The target is a ferredoxin-type domain of the 2Fe-2S class, a small fold that holds an iron-sulfur cluster between cysteines and typically passes electrons. The binder is a nanobody, a single antibody variable domain. Every structure and every binding effect described here was computed by models, and none of it should be read as an experimental finding.

Target sequence: MVTVYFIRANNEKVRVEVSEGTTLMQAAKEANIREIPADCGGSCACATCHIYLSNAWTHILPIKQNSLEQSLLEYERGYKEGVSRLSCQIQLTKDLNNLTVRLRDNELL

Starting nanobody sequence: QVQLVETGGGLVQAGGSLRLSCAASGNTFGITIMGWFRQAPGKQRELVAAIIGETATFYADSVKGRFTISRDNTKGSVYLQMNSLKPEDTAVYYCAADKGSIDDDDNNYWGRGTQVTVSS

Predicted complex (target, then binder):
Amino acid sequence: MVTVYFIRANNEKVRVEVSEGTTLMQAAKEANIREIPADCGGSCACATCHIYLSNAWTHILPIKQNSLEQSLLEYERGYKEGVSRLSCQIQLTKDLNNLTVRLRDNELL
Amino acid sequence: QVQLVETGGGLVQAGGSLRLSCAASGNTFGITIMGWFRQAPGKQRELVAAIIGETATFYADSVKGRFTISRDNTKGSVYLQMNSLKPEDTAVYYCAADKGSIDDDDNNYWGRGTQVTVSS
């Protein structure tokens, strides 16, 4: 089992425990995190799965330079260089136990 | 390792259509994003369209309403239908793919590109 924490814009911390191999986006869906819609549906290229890595994790999960992920995120409102990631790109392993991420402000959704 | 091969480029008159195909081969498990970039002479490479998973799509403003990206998950292929082509669409088009991985291995892949030329 891998534990992850989602921190809302109001600083509410949501703890979720999931199996290894689950993506961070799937973990959010299982916990009914509204900031990451269940269907990822139809708006801008799943940009709604956009999260911010907490500072402790930015060196562990750097975005791959010159990737599709980076290019997509750069088009998004609220992009923060070095910390923005798409949660669908993060596969949870035991090495990521206690991964902590911040959710986007609902006004940016 | 993943190899991406683009086909379908060529010369077309303005107002015409082309359909680009990108076939992925090799260890394609875990590819979660596929898309198309283009680079015109003297310009920076730009993202044109992307598909995430099965249905989530992105389009650059310059191509919205004219281009459609689609994906055949059974083949691991992505397609770009380009309608109402303009001379400004002239570029080398590159297929790209990202795997959903967190390790330091190469997780982004690029094709060699296919030339699209739109004559007036």

Residues are numbered sequentially along each chain, so the nanobody numbers follow no antibody scheme. In the modelled starting complex, the nanobody lay mainly against a target helix carrying Leu68, Glu69, Ser71, Leu72 and Tyr75, with Ala45, Cys46, Lys64, Ser67 and Gln89 also in reach. Much of the contact was hydrophobic. It came from Ile33 in CDR1, from Ala50, Ile52, Ala56 and Phe58 in CDR2, from Ala96 in CDR3, and from framework residues Phe37 and Leu47. Polar contacts came from Thr32 in CDR1, hydrogen-bonded to target Gln89, and from Asp98 in CDR3, whose side chain bonded to the backbone of Leu68 and Glu69.

Each mutant below was compared with the parent, meaning the best design so far, and replaced it only if predicted to be better.

## Mutant 1: Ile52Pro and Ala56Leu

This CDR2 pair was predicted to be damaging, so the parent stayed. In the parent, Ile52 rested on target Ala45, Cys46 and Leu72, while Ala56 touched Cys46. The model found no reliable placement for the mutant, so its new contacts cannot be read. Proline restricts the backbone and may have disturbed the loop, but the two substitutions were not separated.

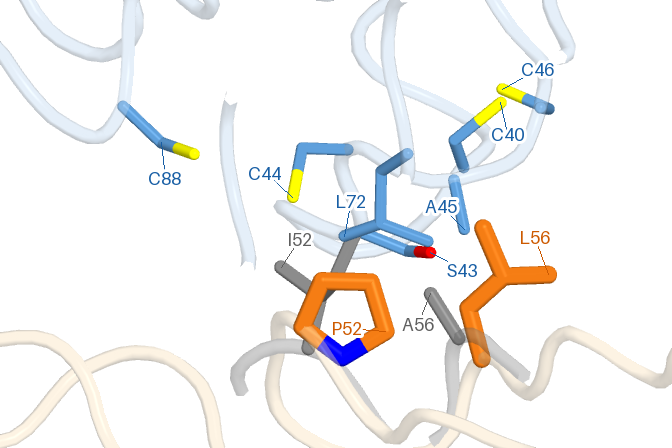
Ile52Pro and Ala56Leu near target Ala45, Cys46 and Leu72, with the old side chains in gray, the new ones in orange and the target residues in blue. Only one of the repeated predictions is pictured each time, with dashes for its possible hydrogen bonds; the description keeps to bonds found in a majority of the models.

## Mutant 2: Phe58Met

Changing this CDR2 residue alone brought a predicted loss, and the parent was kept. The ring of Phe58 had lain against target Ala45, Leu72 and Tyr75. Where methionine would sit remained uncertain in the model. It is hydrophobic too, but it has no aromatic ring, and that is the likeliest reason for the loss.

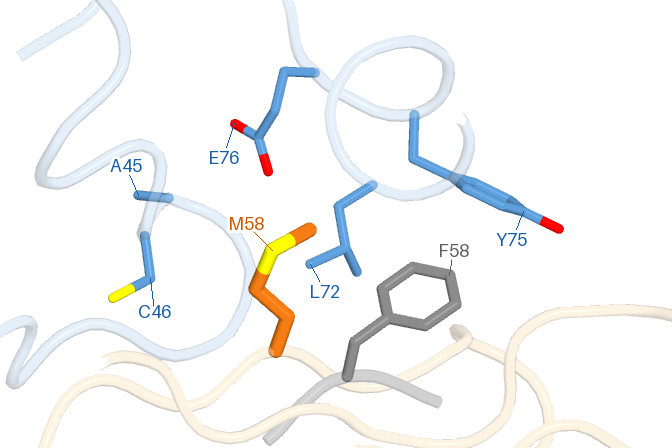
Phe58Met beside target Ala45, Leu72 and Tyr75.

## Mutant 3: Phe58Val, Ser101Glu and Ile102Asn

Together, these substitutions in CDR2 and CDR3 came out behind in the prediction, leaving the parent in place. Phe58 had the substantial contact, with Ala45, Leu72 and Tyr75. Ser101 only brushed target Gln89, and Ile102 was just within reach of Leu61, Ile90, Gln91 and Leu96. The mutant's interface was not resolved. Valine is smaller than phenylalanine and lacks its ring, which may have cost contact, though the CDR3 changes could share the blame.

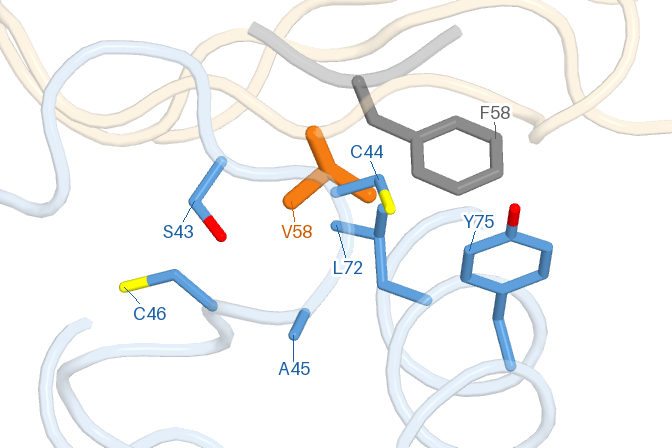
Phe58Val near target Ala45, Cys46, Leu72 and Tyr75.

## Mutant 4: Asn108Leu

Predicted affinity fell with this single CDR3 substitution, and the parent stood. Asn108 had rested on target Lys64 and Ser67, both polar, in the loop leading into the helix. No dependable contacts emerged for leucine. Its purely hydrophobic side chain probably suited these neighbors less well than the polar amide of asparagine.

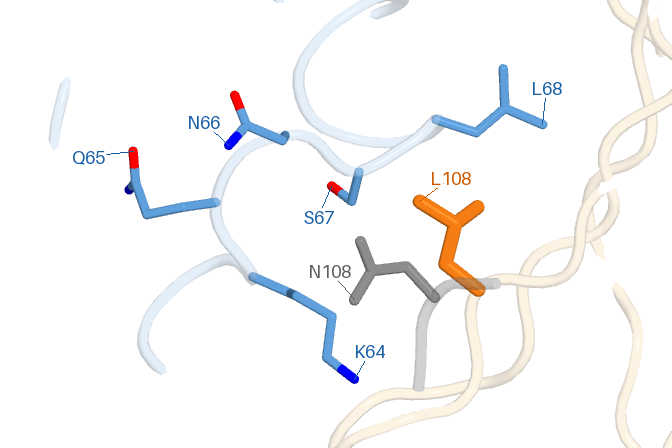
Asn108Leu beside target Lys64, Gln65, Asn66 and Ser67.

## Mutant 5: Gly35Arg

This CDR1 substitution was predicted to be damaging, so it was not carried forward. Gly35 has no side chain and came only lightly near target Leu68. The model gave no trustworthy position for the arginine. A long, charged side chain was probably too large for a place where the parent had none.

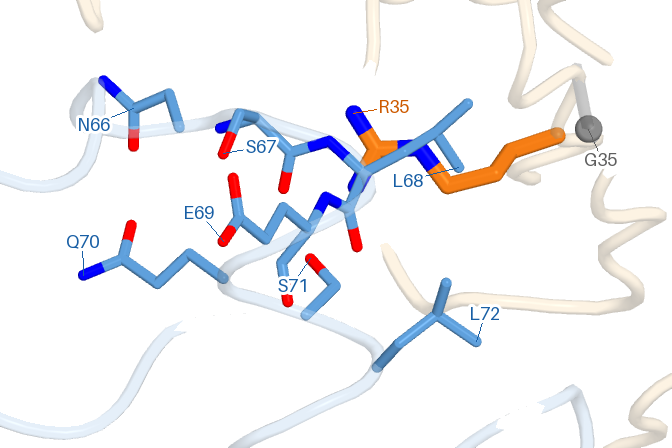
Gly35Arg near target Leu68, Glu69 and Leu72, with the mutant laid onto the parent's complex.

## Mutant 6: Ile33Pro and Gly100Ser

The pair, one change in CDR1 and one in CDR3, gave a predicted loss, and the parent remained. Ile33 had been a central hydrophobic contact, touching target Leu68, Glu69, Leu72 and Gln89. Gly100 was only at the edge of Gln89 and Gln91. With no settled arrangement for the mutant, the cause stays open. Losing isoleucine's larger hydrophobic side chain is a plausible one, but the pair does not isolate it.

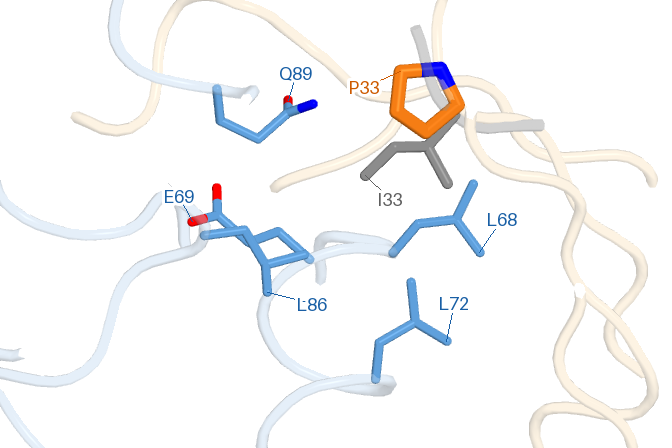
Ile33Pro near target Leu68, Glu69, Leu72 and Gln89, with the mutant laid onto the parent's complex.

## Mutant 7: Asp98Asn

This small change in CDR3 came out behind in the prediction, and the parent was retained. The side chain of Asp98 had hydrogen-bonded to the backbone of target Leu68 and Glu69 and also touched Leu68. Whether asparagine kept any of this could not be told from the model. Asparagine is close to aspartate in size but uncharged, so the negative charge may have mattered to those bonds.

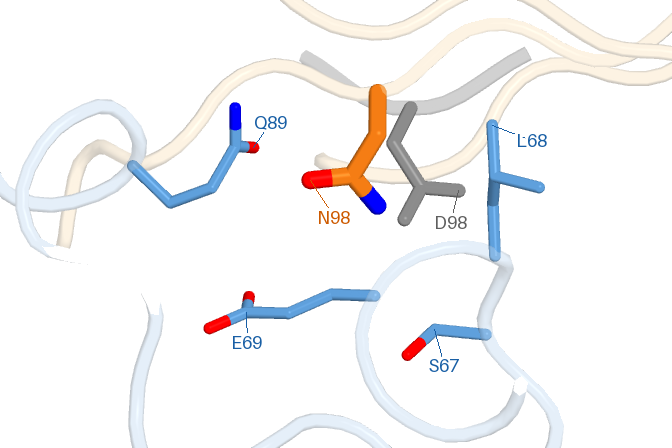
Asp98Asn beside target Ser67, Leu68 and Glu69.

## Mutant 8: Thr32Gln and Asp106Trp

Predicted affinity fell for this combination of a CDR1 and a CDR3 substitution, so the parent held its place. Thr32 had hydrogen-bonded to target Gln89, while Asp106 was only loosely near Lys64. The new contacts were not defined. Both replacements are much larger than the residues they displaced, and that added size may have been hard to fit, but neither was tested alone here.

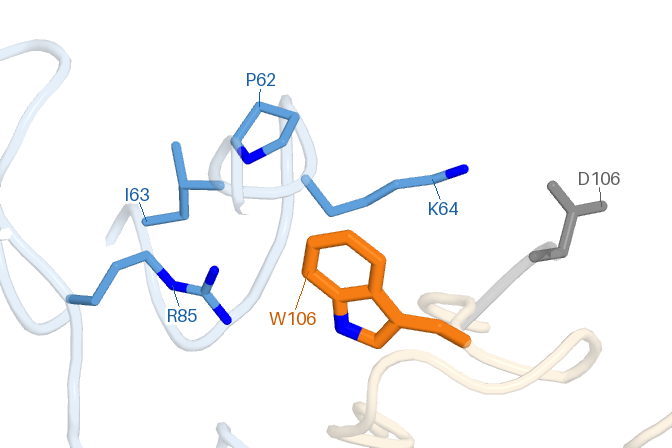
Asp106Trp near target Pro62, Ile63 and Lys64, with the mutant laid onto the parent's complex.

## Mutant 9: Phe58Val and Asp104Gln

This pair was predicted to be damaging, and the parent was unchanged. Phe58 in CDR2 again had the firmer contacts, with target Ala45, Leu72 and Tyr75, whereas Asp104 in CDR3 lay at the margin of Lys64. The mutant's own contacts were left undetermined. Valine's smaller, ringless side chain may again have filled less space, although the loss cannot be assigned to it with certainty.

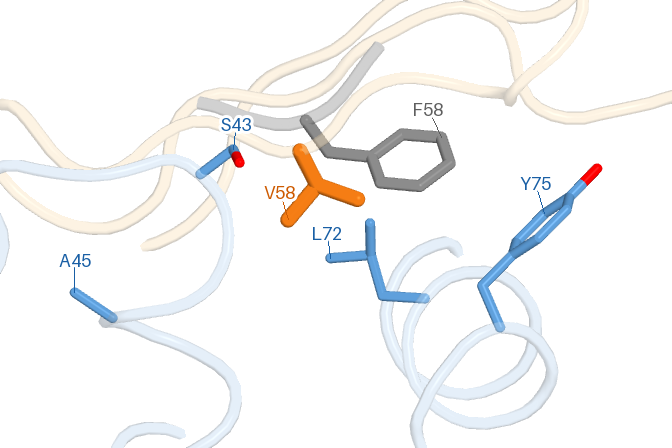
Phe58Val near target Ala45, Leu72 and Tyr75.

## Mutant 10: Gly100Asn and Ile102Thr

These two CDR3 substitutions together were predicted to be advantageous, and the mutant became the new parent. The contacts do not explain why. Asn100 stayed as lightly placed near target Gln89 and Gln91 as the glycine had been, and Thr102 lost the faint contact that Ile102 had made with Leu61, Ile90, Gln91 and Leu96. The gain belongs to the pair, since neither change was isolated.

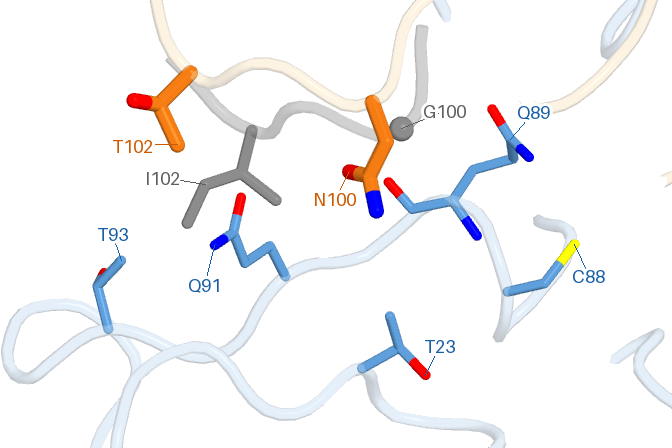
Gly100Asn and Ile102Thr near target Gln89, Gln91 and Thr93, with the parent laid onto the mutant's complex.

## Mutant 11: Ile52Phe

Tested alone in CDR2, this substitution brought a predicted loss, and the parent was kept. Here the new contacts could be read. Ile52 had touched target Cys46 and Leu72. Phe52 kept Leu72, gave up Cys46, and reached Cys44 and Ala45 instead. More neighbors did not mean a better prediction. The larger ring may simply have fitted this spot less well than isoleucine.

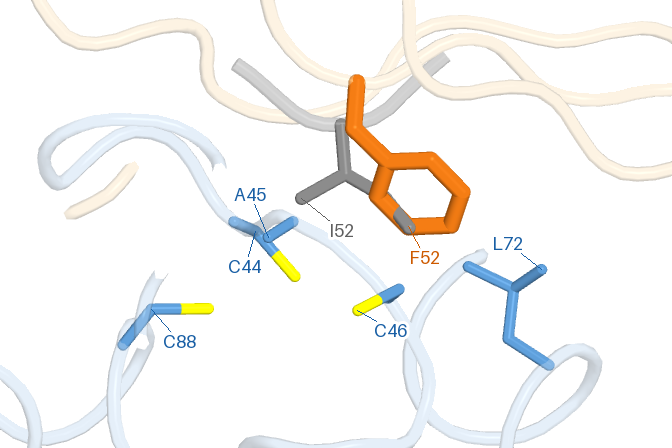
Ile52Phe near target Cys44, Ala45, Cys46 and Leu72.

## Mutant 12: Asn100Ser

This CDR3 substitution was predicted to be tolerated, with about the same affinity as the parent, and it was not carried forward. Asn100 had only skirted target Gln89 and Gln91. Ser100 sat more firmly on Gln89, and nearby Thr102 gained contact with Gln91. Those modest additions brought no predicted benefit, perhaps because both side chains are small and polar and so do a similar job.

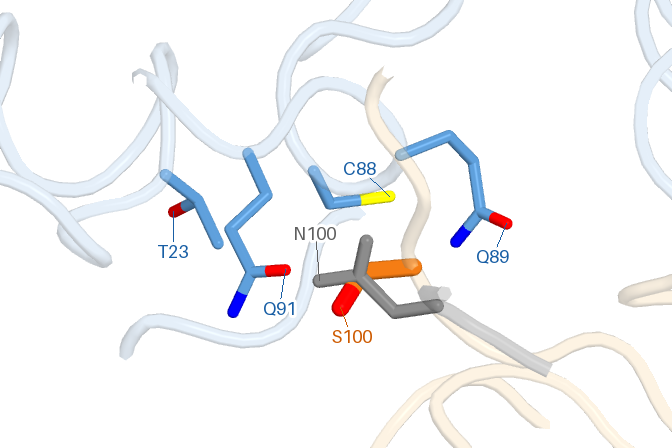
Asn100Ser beside target Gln89 and Gln91.

## Mutant 13: Gly35Tyr, Thr57Ile and Thr102Asp

The trio, spread over all three CDRs, brought a large predicted loss, so the parent stayed. Gly35 had come only slightly near target Leu68, and neither Thr57 nor Thr102 had held a lasting contact. The mutant could not be placed with confidence. Tyrosine's bulk in place of glycine is a reasonable suspect, but the other two changes cannot be cleared.

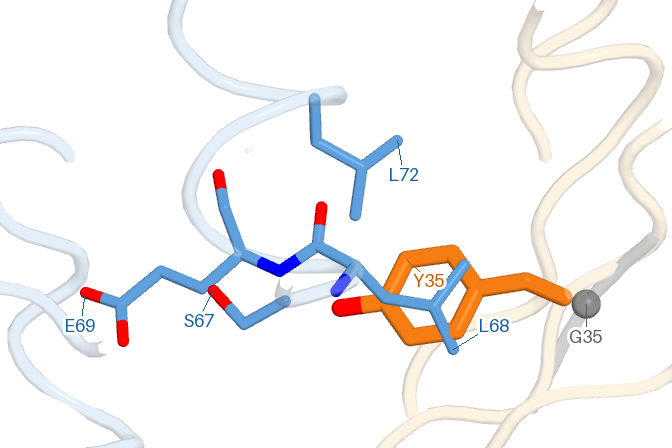
Gly35Tyr near target Leu68, Glu69 and Leu72, with the mutant laid onto the parent's complex.

## Mutant 14: Phe58Val, Asn100Ser and Asn108Ser

Predicted affinity fell a long way with this CDR2 and CDR3 combination, and the parent remained. Phe58 had rested on target Leu72 and Tyr75. Asn108 was lightly near Lys64, Gln65, Asn66 and Ser67, and Asn100 near Gln89 and Gln91. No clear interface was recovered. Asn100Ser had been neutral alone, so the damage probably came mostly from losing side-chain size at 58, at 108 or at both.

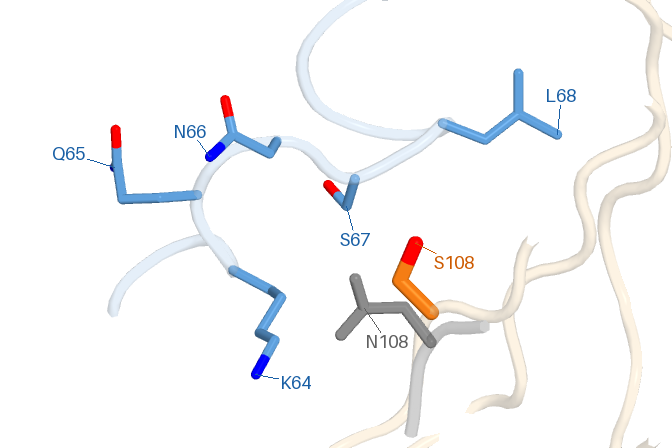
Asn108Ser near target Lys64, Gln65, Asn66 and Ser67.

## Mutant 15: Gly35Phe, Ala97Leu and Asp98Ser

These three substitutions, in CDR1 and CDR3, were together predicted to be severely damaging, and the parent was kept. The side chain of Asp98 had bonded to the backbone of target Leu68 and Glu69 while touching Ser67 and Leu68. Gly35 and Ala97 were merely close to Leu68. What the mutant touched is unknown. Serine removes the aspartate's charge, which may have contributed, but the bulkier residues at 35 and 97 confuse the picture.

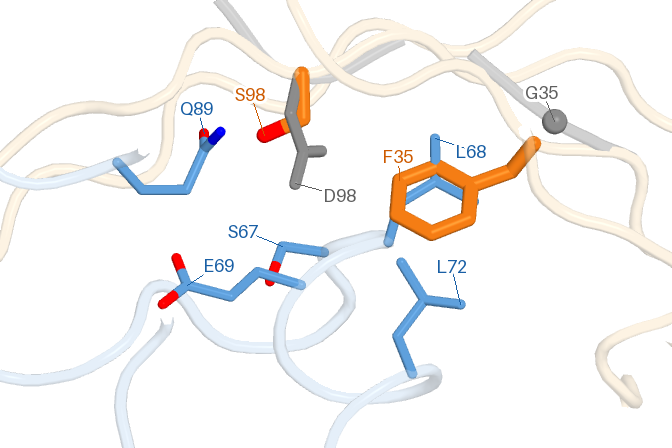
Gly35Phe and Asp98Ser near target Ser67, Leu68 and Glu69, with the mutant laid onto the parent's complex.

## Mutant 16: Ala96Met

One substitution in CDR3 was enough for a large predicted loss, and the parent held. Ala96 had sat directly against target Leu68. The model offered no credible position for methionine. Because both residues are hydrophobic, the extra length of the methionine is the more likely problem.

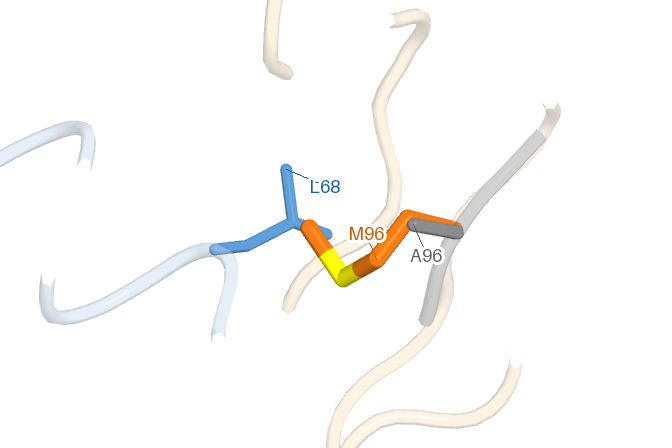
Ala96Met beside target Leu68.

## Mutant 17: Thr57Asp, Asn100Ile and Asp104His

This trio came out ahead in the prediction and became the new parent. Thr57 in CDR2 had lacked a steady partner. The side chain of Asp57 hydrogen-bonded to target Ser43 and to the backbone of Ala45. In CDR3, Ile100 pressed on Gln89 and Gln91, where asparagine had only been close, while His104 lost the weak contact with Lys64. Thr102 also gained Thr93, and framework Trp110 gained Asn66. The new polar and hydrophobic contacts together may account for the gain, but no single substitution can claim it.

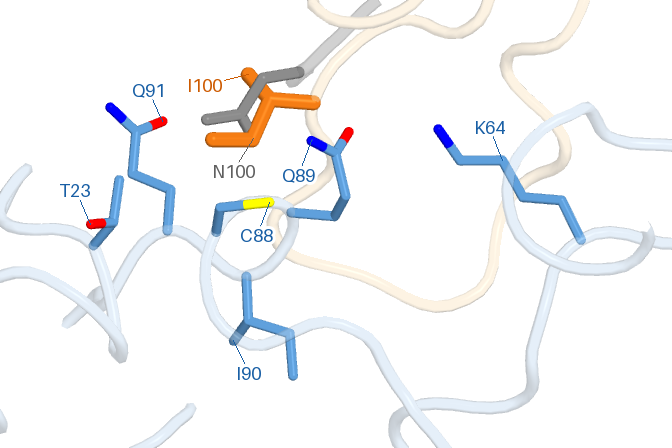
Asn100Ile near target Gln89, Ile90 and Gln91.

## Mutant 18: Thr32Ser

This CDR1 substitution was predicted to be advantageous and was carried forward as the new parent. Thr32 had hydrogen-bonded to target Gln89, and Ser32 did the same, so the listed contacts do not account for the gain. Serine keeps the hydroxyl but drops a methyl group, so a slightly easier fit is possible.

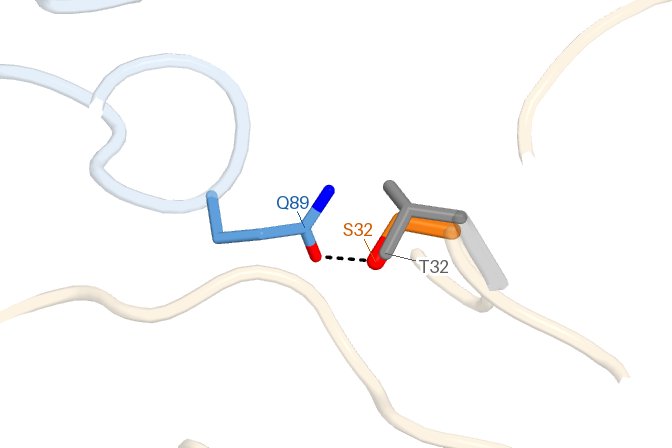
Thr32Ser beside target Gln89.

## Mutant 19: Asp106Gly

A predicted gain followed this CDR3 substitution, and the mutant replaced the parent. Asp106 had touched target Lys64 and hydrogen-bonded to it through its own backbone. Gly106 kept only a passing contact there. Meanwhile the side chain of Asn108 gained a hydrogen bond to the backbone of Gln65. That new bond may have offset the lost contact, though it hardly proves why the mutant came out ahead.

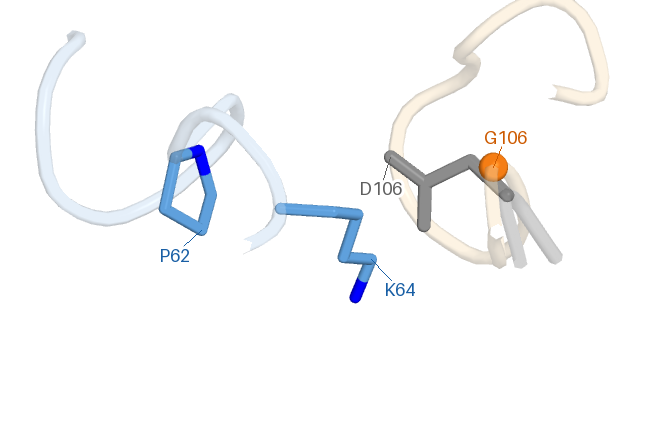
Asp106Gly near target Pro62 and Lys64.

## The final design

The last mutant was the best design overall, with a large predicted gain over the start. It carried Thr32Ser, Thr57Asp, Gly100Ile, Ile102Thr, Asp104His and Asp106Gly, and its modelled interface was a confident one.

Final nanobody sequence: QVQLVETGGGLVQAGGSLRLSCAASGNTFGISIMGWFRQAPGKQRELVAAIIGETADFYADSVKGRFTISRDNTKGSVYLQMNSLKPEDTAVYYCAADKISTDHDGNNYWGRGTQVTVSS

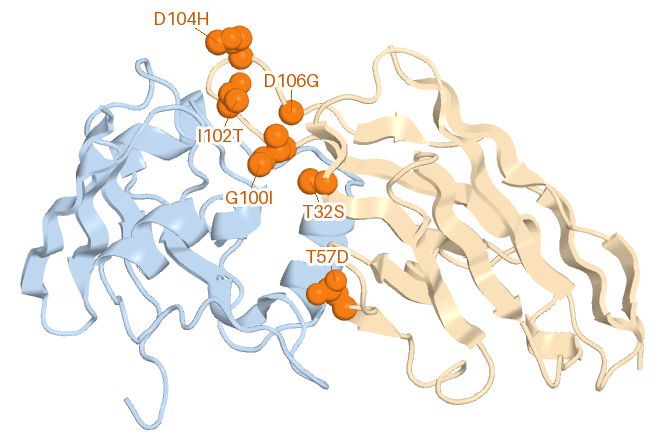
The whole final complex, with the target in pale blue, the nanobody in pale orange and the side chains that differ from the start as orange spheres.

## What this target wants from a binder

The predictions favored a hydrophobic core against the helix around Leu68 and Leu72, with side chains of the right size. Phe58 was best left aromatic: methionine lost alone, and valine lost in every combination tried. Isoleucine was preferred at 52, since phenylalanine lost alone. Ile33 also looked valuable, although only proline was tried there, and in a pair. Where the nanobody came close to Leu68, small residues were favored. Ala96 did not accept methionine, and Gly35 did not accept arginine. Tyrosine and phenylalanine at 35 also lost, but in company.

Around this core, the predictions favored specific polar groups. Asp98 suited the helix backbone at Leu68 and Glu69 despite the like charge of Glu69 nearby, and uncharged asparagine lost. A small hydroxyl residue at 32 suited Gln89, with serine ahead of threonine. Asn108 ended with side-chain bonds to the backbone of Gln65 and Asn66, and leucine was a poor substitute.

CDR3 also reached the stretch from Gln89 to Leu96. There, Ile100 offered hydrophobic contact, Ser101 bonded to Arg85, and Asp103 bonded to Thr93 even with like-charged Asp95 close by. The benefits of Ile100 and Asp57 were seen only in combination, and Asp57's hydrogen bonds were absent from the final model, which kept only its contact with Ala45. Glycine at 106 was favored over aspartate.

What the predictions advise against is bulk at 35 and 96, loss of the ring at 58, loss of the charge at 98, and a greasy side chain at 108.